A phenylalanine in a loop, closely followed by a lysine, a leucine and an isoleucine, marked the site on the target, peptide-methionine (R)-S-oxide reductase from Pseudomonadota. Every structure and every effect on binding described here was computed rather than measured.

Target sequence: MALAQKIEKLVLSDKEWRMKLTEKQFKILRKEGTEKPWSSPLNDEKREGVYHCAGCDLALFTSEMKYDSGTGWPSFYTHIEDALETKLDFKLIVPRTEYHCARCGGHQGHVFKDGPEPTGQRWCNNGEALRFVPHEKG

Starting design, an 86-residue minibinder: MEEKIAKIVAEVYKEVVKEYGVSKLKFDSIENLLGFQFYAGLTHVAKNGATKEEKEYLLDFMRKSVEEYKDDYAEYILEFYKKLLQ

Predicted structure:
């Protein structure tokens, strides 16, 4: 990838985010919380469509990227190009790779190398950090 | 003693930067910073071994580092670290 990512950053204060987000969304997107496994209705979402950042509405995943990992969190084997950024996370001492929305910085989850072909990756996402938009018929 | 811990952390930091790049290392929370310090100690012990005195020193340092926070995260991290140094 030769070009720098061209997504224009969205920067809001915590007060502004609290006005925009539910408290549960805020704790996850802005404070890196994790929802309980099996708590999101997106675990059972099978319709065709697009998963957006709940904070800024950037498209992050398509339904074709989603798969059932059996972990209790919505899981994807890849993501929309340039939509996510990563950082190392040492909160549990052994490093994990955190990822967040490239536009607003909203925490989404962690990516692991135990996923299916073709990537071998599992992008493990908090359902509260996503907004699903089903494809319109026709 | 602080110099010894700082040296260990600096060496592991350089290795992580070499492998992942500096842009991946944000340390944007106290939990992330503390976790990295514990990770550095464990990495040092895994590579070099440690005497009983060195293990006790690291445990005492880590205990003191989390004492101010007095929350469930700090207690979890300290118990995890103790088990790994046994």
């Amino acid at each position: 990838m030769a070009l720098a990512q061209k997504i224009e950053k969205l920067v809001l204060s915590d007060k502004e985010w609290r006005m925009k987000l539910t408290e549960k969304q805020f704790k996850i997107l802005r404070k890196e919380g994790t929802e309980k496994p099996w708590s999101s209705p997106l675990n059972d979402e099978k319709r065709e469509g697009v998963y957006h950042c709940a904070g800024c509405d950037l498209a992050l995943f398509t339904s074709e990227m989603k798969y059932d990992s059996g972990t209790g969190w919505p899981s994807f084997y890849t993501h929309i190009e340039d939509a996510l950024e990563t950082k190392l996370d040492f909160k549990l001492i052994v490093p994990r790779t955190e990822y967040h929305c490239a536009r607003c910085g909203g925490h989404q989850g962690h990516v692991f190398k135990d996923g299916p072909e073709p990537t071998g990756q599992r992008w493990c996402n908090n359902g509260e950090a996503l907004r699903f938009v089903p494809h319109e018929k026709g | 003693m602080e110099e010894k811990i700082a040296k260990i952390v600096a060496e592991v930091y350089k290795e992580v930067v070499k492998e992942y790049g500096v842009s991946k290392l944000k340390f944007d929370s106290i939990e992330n910073l503390l976790g990295f310090q514990f990770y550095a100690g464990l990495t040092h012990v895994a590579k070099n071994g440690a005497t009983k005195e060195e293990k006790e020193y690291l445990l005492d340092f880590m205990r003191k580092s989390v004492e101010e926070y007095k929350d469930d995260y700090a207690e979890y991290i300290l118990e995890f670290y103790k088990k790994l140094l046994q």

At the start, the binder's Leu25, Phe27, Phe36 and Tyr39 surrounded target Phe90, while its Phe38, Tyr39, Ile77 and Phe80 met target Ile93. A binder loop ran along the neighbouring target strand, where binder Asp28 formed a salt bridge with target Lys87. Each variant was made by editing the working design, the best binder up to that point.

In complex with the target, the Glu31→Ser + Ile77→Asp variant was predicted to lose a great deal of affinity. Binder Glu31, in helix 2, had rested against target Lys91, and Ile77, in helix 4, against target Ile93. The variant could not be placed reliably on the target, so neither edit could be blamed alone.

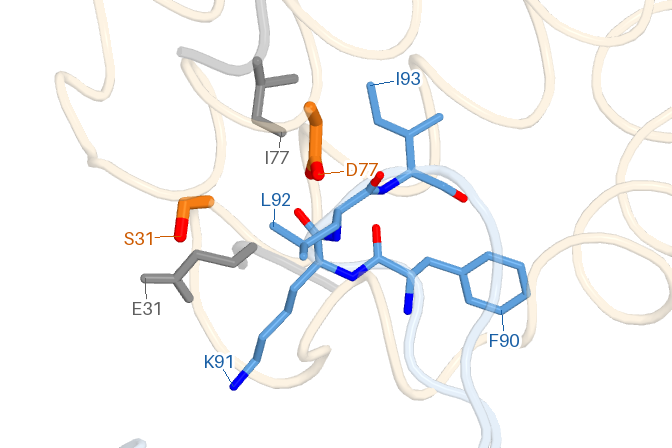
Glu31→Ser + Ile77→Asp laid onto the earlier pose, with old side chains in gray, new ones in orange, and target Phe90, Lys91, Leu92 and Ile93 in blue. Throughout, dashed lines are the polar contacts of just the one model drawn; the discussion ignores those that don't recur across predictions.

Following Leu25→Trp + Asn32→Tyr + Phe36→Leu + Ile77→Asn, the target was expected to be bound far worse than by the working design. Binder Leu25 and Phe36 had flanked target Phe90, and binder Asn32 had hydrogen-bonded to its backbone. No dependable pose emerged, perhaps because three neighbours of that ring changed size at once.

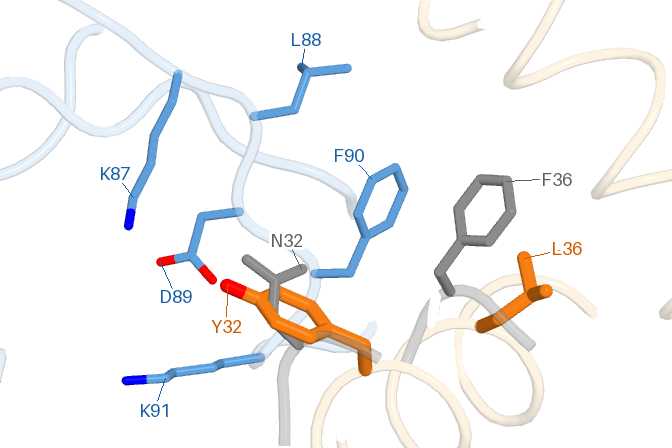
Asn32→Tyr + Phe36→Leu beside target residues Lys87 through Lys91.

The Ile77→Asp variant was modelled as associating less readily than the working design. The aspartate found no stable partner where isoleucine had touched target Ile93. Binder Phe80 also left target Ile93, and binder Tyr73 lost its hydrogen bond to the backbone of target Lys91. In this setting, trading a hydrocarbon for a carboxylate apparently loosened helix 4 from the target.

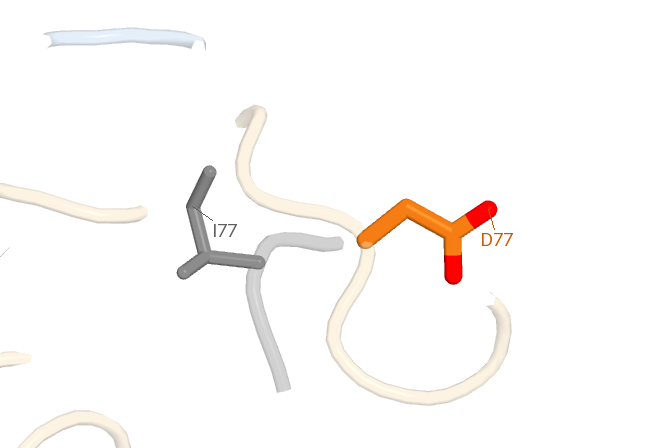
Ile77→Asp, with the old binder laid onto the new pose.

Against the target, the Tyr39→Phe variant was predicted to perform on par with the working design. Phenylalanine met target Phe90, Ile93 and Pro95 just as tyrosine had, suggesting that the ring did the work and the hydroxyl added little. Tyrosine stayed in the design.

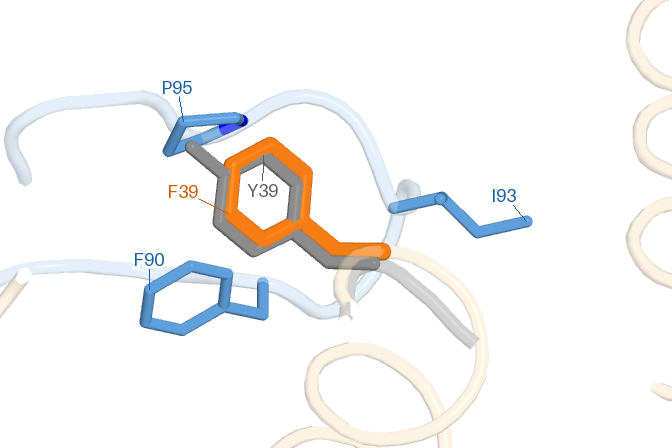
Tyr39→Phe with target Phe90, Ile93 and Pro95.

The Tyr76→Glu edit reduced the computed affinity and was not kept. The tyrosine, in helix 4, had only grazed target Leu92, and the glutamate held no lasting contact. Again the binder lost the Tyr73 hydrogen bond and the contact of Phe80 with target Ile93, so the cost probably came from how the helix sat as a whole.

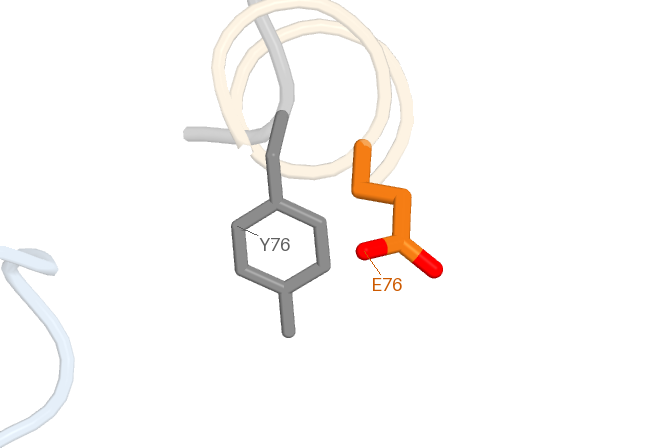
Tyr76→Glu, with the old binder superimposed on the new pose.

Following Tyr76→Glu + Ile77→Asp, the target was predicted to be bound far better, and this variant became the working design. Binder Glu76 now hydrogen-bonded to the backbone of target Thr34, in a second target loop, and Asp77 lay against target Leu92. Binder Tyr81 took over from Tyr73 in bonding to the backbone of target Lys91, and binder Leu42 gained contact with target Ile93. Each edit had been harmful alone. Together they seem to have seated helix 4 in a new way, which neither single result would have suggested.

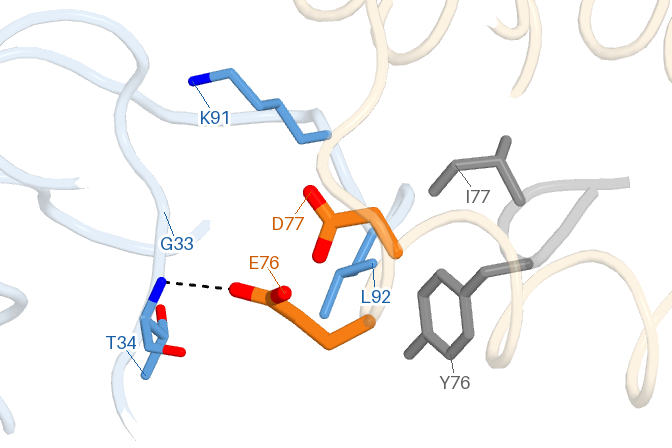
Tyr76→Glu + Ile77→Asp in the new pose, with target Gly33, Thr34, Lys91 and Leu92.

The Leu25→Phe + Glu31→Met + Ala74→Ser + Glu76→Tyr variant was expected to associate far less readily than the working design, and it had no trustworthy pose. It removed the carboxylate bonded to target Thr34, enlarged the leucine beside target Leu88 and Phe90, and replaced a neighbour of target Lys91. Any of these could have mattered; only binder Ala74 had lacked a regular contact.

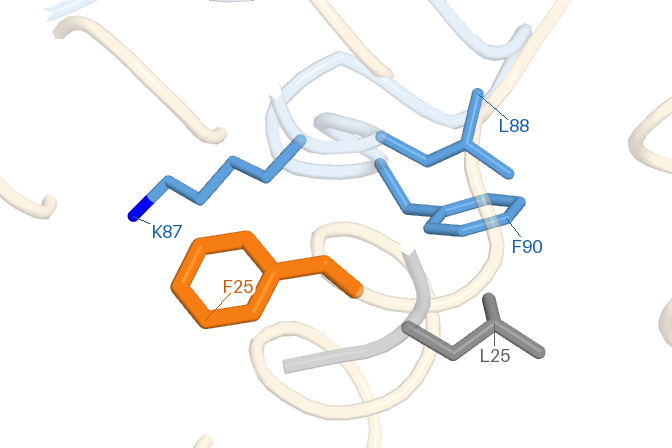
Leu25→Phe laid onto the earlier pose, near target Lys87, Leu88 and Phe90.

Against the target, Phe36→Leu + Glu76→Phe + Phe80→Tyr + Tyr81→Phe performed far worse in prediction, leaving the pose uncertain. Phenylalanine side chains could not supply the hydrogen bonds that binder Glu76 and Tyr81 had made to the target backbone at Thr34 and Lys91. That was a plausible cost, though the rings touching target Phe90 and Leu92 changed too.

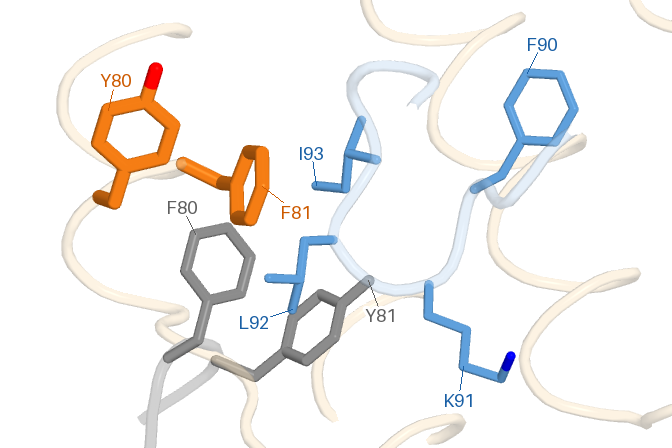
Phe80→Tyr + Tyr81→Phe laid onto the earlier pose, near target Phe90 through Ile93.

The Lys24→Ile + Leu25→Met + Asp28→Trp + Tyr39→Phe variant sharply lowered predicted affinity and gave no reliable complex. Binder Lys24 had hydrogen-bonded to target Thr86 and Leu88, Leu25 had covered target Leu88 and Phe90, and Asp28 had paired with target Lys87. Since Tyr39→Phe had been neutral in the starting design, the three loop edits were the likelier cause.

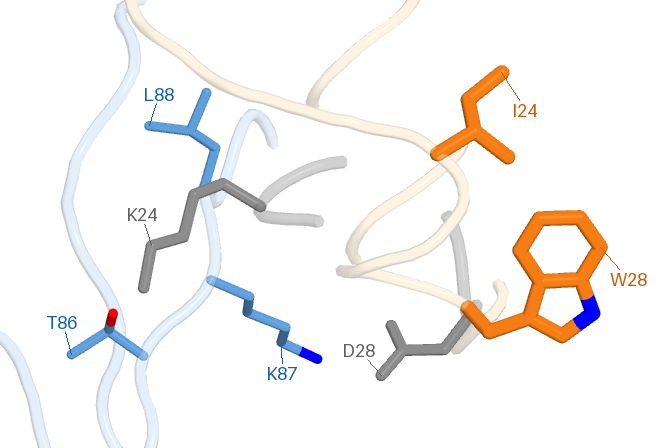
Lys24→Ile + Asp28→Trp laid onto the earlier pose, along target Thr86, Lys87 and Leu88.

Following Glu31→Ser, the target was expected to be bound better, and the edit joined the working design. Serine lay against target Lys91 as glutamate had, so the contacts did not explain the gain. A negative charge was evidently unnecessary at this spot beside the lysine, and an edit first seen in a losing pair proved useful in this background.

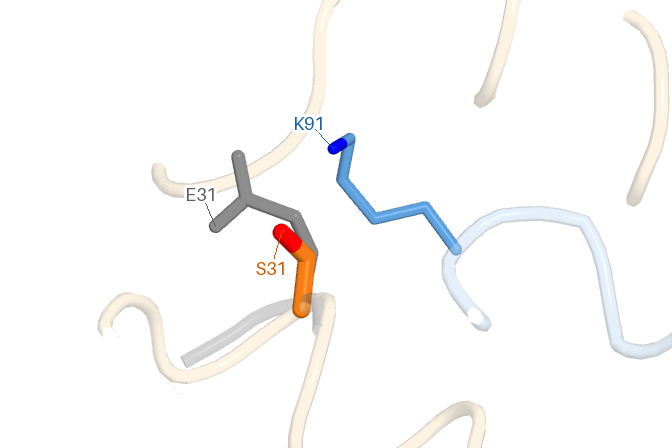
Glu31→Ser next to target Lys91.

The Val22→Ile + Lys24→Glu variant was predicted to associate about as readily as the working design, which stayed unchanged. Binder Ile22 just brushed target Leu88, while Glu24 gave up the hydrogen bonds to target Thr86 and Leu88. Binder Lys26 left target Lys87, and Asn32 gained contact with target Lys91. The lost bonds seemed either dispensable or offset by the new contacts.

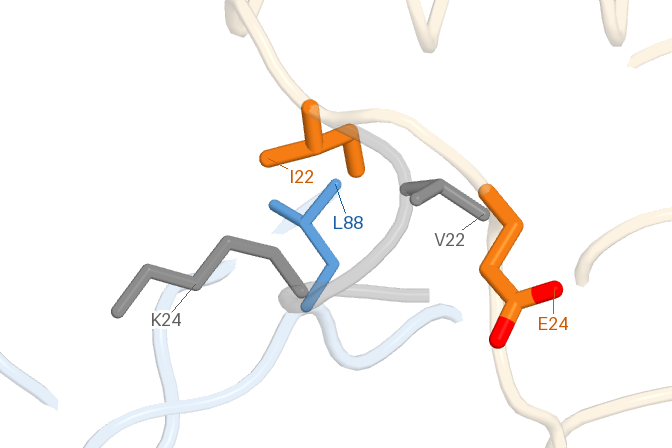
Val22→Ile + Lys24→Glu in the new pose, near target Leu88.

Against the target, the Glu75→Tyr + Glu76→Leu variant was computed to perform far worse than the working design. Binder Tyr75, at a previously unengaged position, touched target Lys91 and Leu92 and bonded to the lysine's backbone, but Leu76 lost the glutamate's hold on target Gly33 and Thr34. The binder shifted, shedding both Lys24 hydrogen bonds and the Ser31 contact. The added contacts apparently could not make up for those lost.

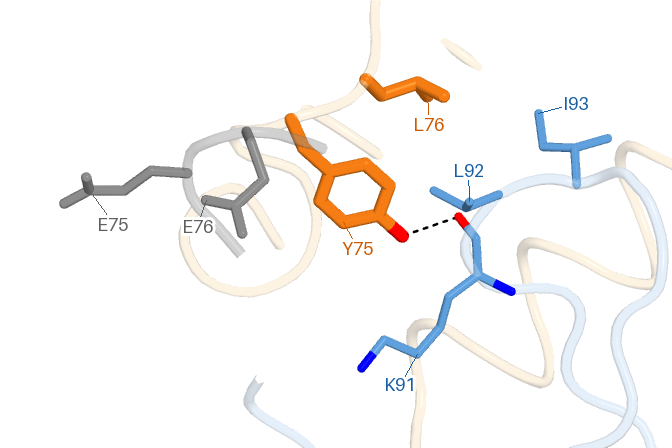
Glu75→Tyr + Glu76→Leu in the new pose, with target Lys91, Leu92 and Ile93.

Together, Ile5→Phe + Asp28→Ser + Ser31→Glu + Glu76→Tyr greatly reduced the modelled affinity, and no credible pose remained. Binder Ile5, in helix 1, had made no consistent target contact. The other edits removed the salt bridge to target Lys87, reversed the helpful serine edit and replaced the glutamate at target Thr34, so several losses may have added up.

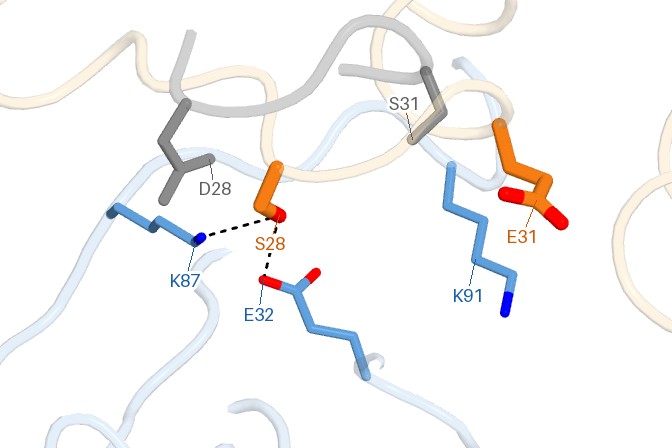
Asp28→Ser + Ser31→Glu with target Glu32, Lys87 and Lys91.

Following Gly35→Phe + Phe36→Tyr + Glu76→Phe + Tyr81→Asp, predicted binding was far weaker than for the working design, with no well-defined pose. Binder Gly35 had sat just within reach of target Phe90 and Ile93, where a large ring might not fit. The variant also altered a ring beside target Phe90 and replaced both helix 4 side chains that bonded to the target backbone, leaving the cause open.

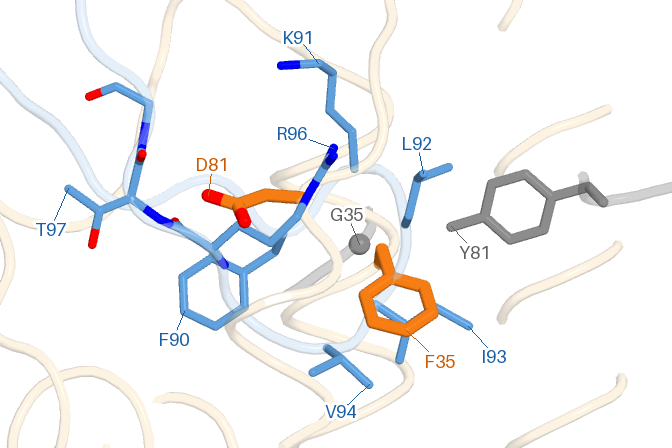
Gly35→Phe + Tyr81→Asp laid onto the earlier pose, with target residues including Phe90, Lys91 and Ile93.

The Tyr39→Lys variant was expected to associate far less readily than the working design. This one edit left the binder without a convincing placement. The tyrosine had spanned target Phe90, Ile93 and Pro95, a nonpolar patch that offers a charged amine little in return for shedding water. Given the earlier tolerance of phenylalanine, the position appeared to need a large hydrophobic face.

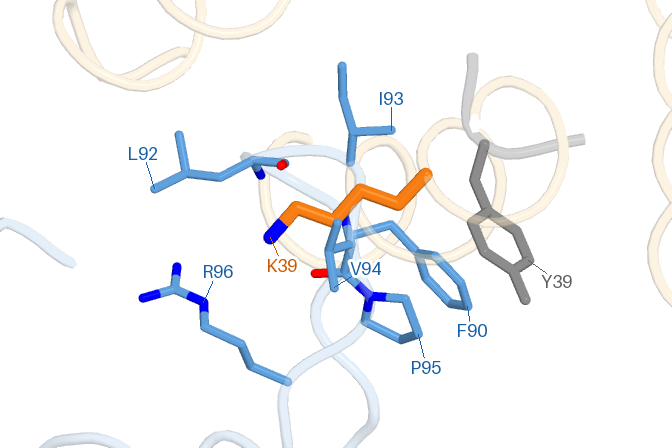
Tyr39→Lys laid onto the earlier pose, with target residues including Phe90, Ile93 and Pro95.

Against the target, Lys24→Leu + Phe36→Tyr was predicted to perform far worse than the working design, and its pose was unresolved. Binder Lys24 had bonded to the target strand, and Phe36 had pressed against target Phe90. Because the lysine had been replaced before without harm, suspicion fell on a hydroxyl entering the nonpolar cluster, although neither of these edits was tried alone.

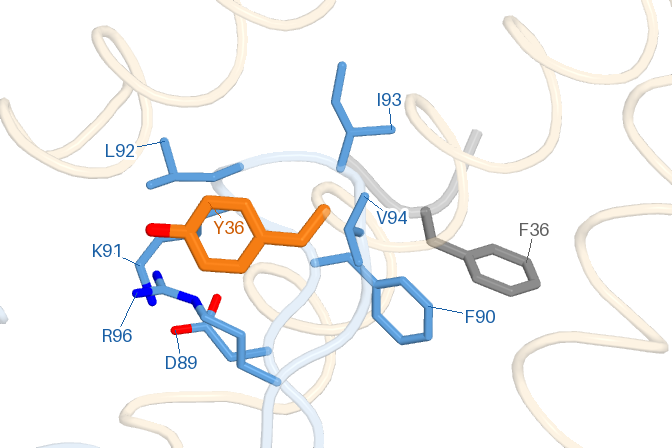
Phe36→Tyr laid onto the earlier pose, with target Asp89 through Val94 and Arg96.

The Val22→Ile + Lys24→Glu + Gln37→Leu + Val45→Ile variant enhanced predicted affinity, and all four edits were kept. As before, binder Ile22 skimmed target Leu88, Glu24 and Lys26 let go of the strand, and Asn32 reached target Lys91. This time binder Tyr20 also gained target Pro95, while Leu25 left target Leu88. The first two edits had been neutral as a pair, which pointed to one or both of the helix 2 additions. Neither Leu37 nor Ile45 made a persistent target contact, so they may have acted through the binder's own packing.

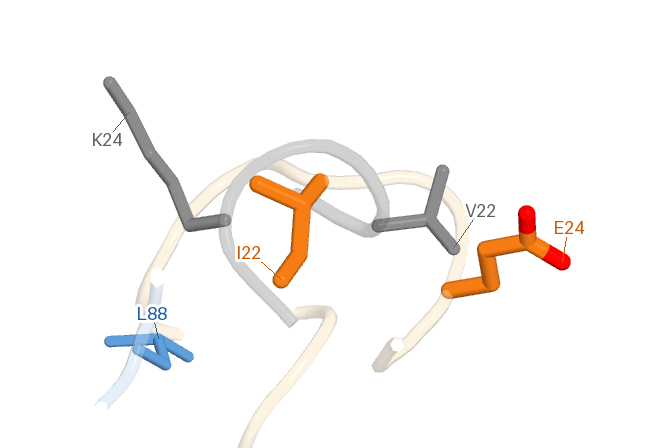
Val22→Ile + Lys24→Glu beside target Leu88, with the old binder laid onto the new pose.

That variant was the best overall, with a confidently modelled interface and far better predicted binding than the start. It carried Val22→Ile + Lys24→Glu + Glu31→Ser + Gln37→Leu + Val45→Ile + Tyr76→Glu + Ile77→Asp.

Final sequence: MEEKIAKIVAEVYKEVVKEYGISELKFDSISNLLGFLFYAGLTHIAKNGATKEEKEYLLDFMRKSVEEYKDDYAEEDLEFYKKLLQ

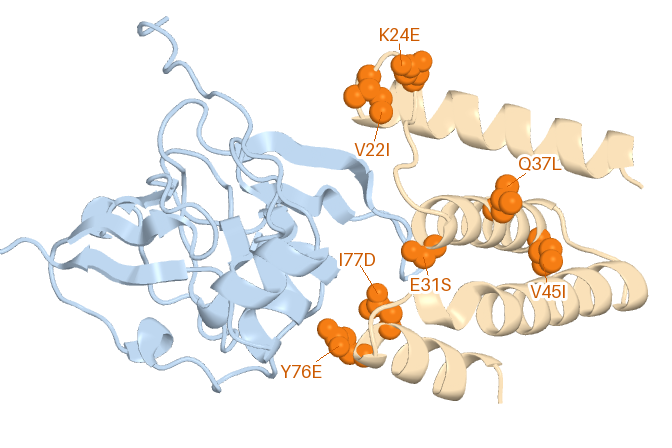
The whole final complex, with the target in pale blue, the binder in pale orange and side chains that differ from the start as orange spheres.

For this target, the predictions favored a hydrophobic cradle around its loop: binder Leu25, Phe27 and Phe36 around target Phe90, and binder Phe38, Leu42, Phe80 and Tyr81 around target Ile93. Binder position 39 bridged the two and did best with an aromatic ring, tyrosine or phenylalanine, while binder Tyr20 covered target Leu88 and Pro95.

Around that core, the predictions favored polar side chains that reached the target backbone: binder Glu76 to target Thr34, Tyr81 to target Lys91, and Asn32 to target Leu88 and Phe90. Binder Glu76 helped only when paired with Asp77, and serine was preferred to glutamate at binder position 31. Binder Asp28 kept its salt bridge to target Lys87, although its value, like that of Asn32 and Tyr81, was never isolated.

The predictions argued most directly against lysine at binder position 39. Variants that replaced binder Leu25, Phe36 or the established Glu76 also consistently fared badly, though always alongside other edits. Binder position 24 could take glutamate and forgo its bonds to the strand in designs that kept the cradle and the helix 4 anchors.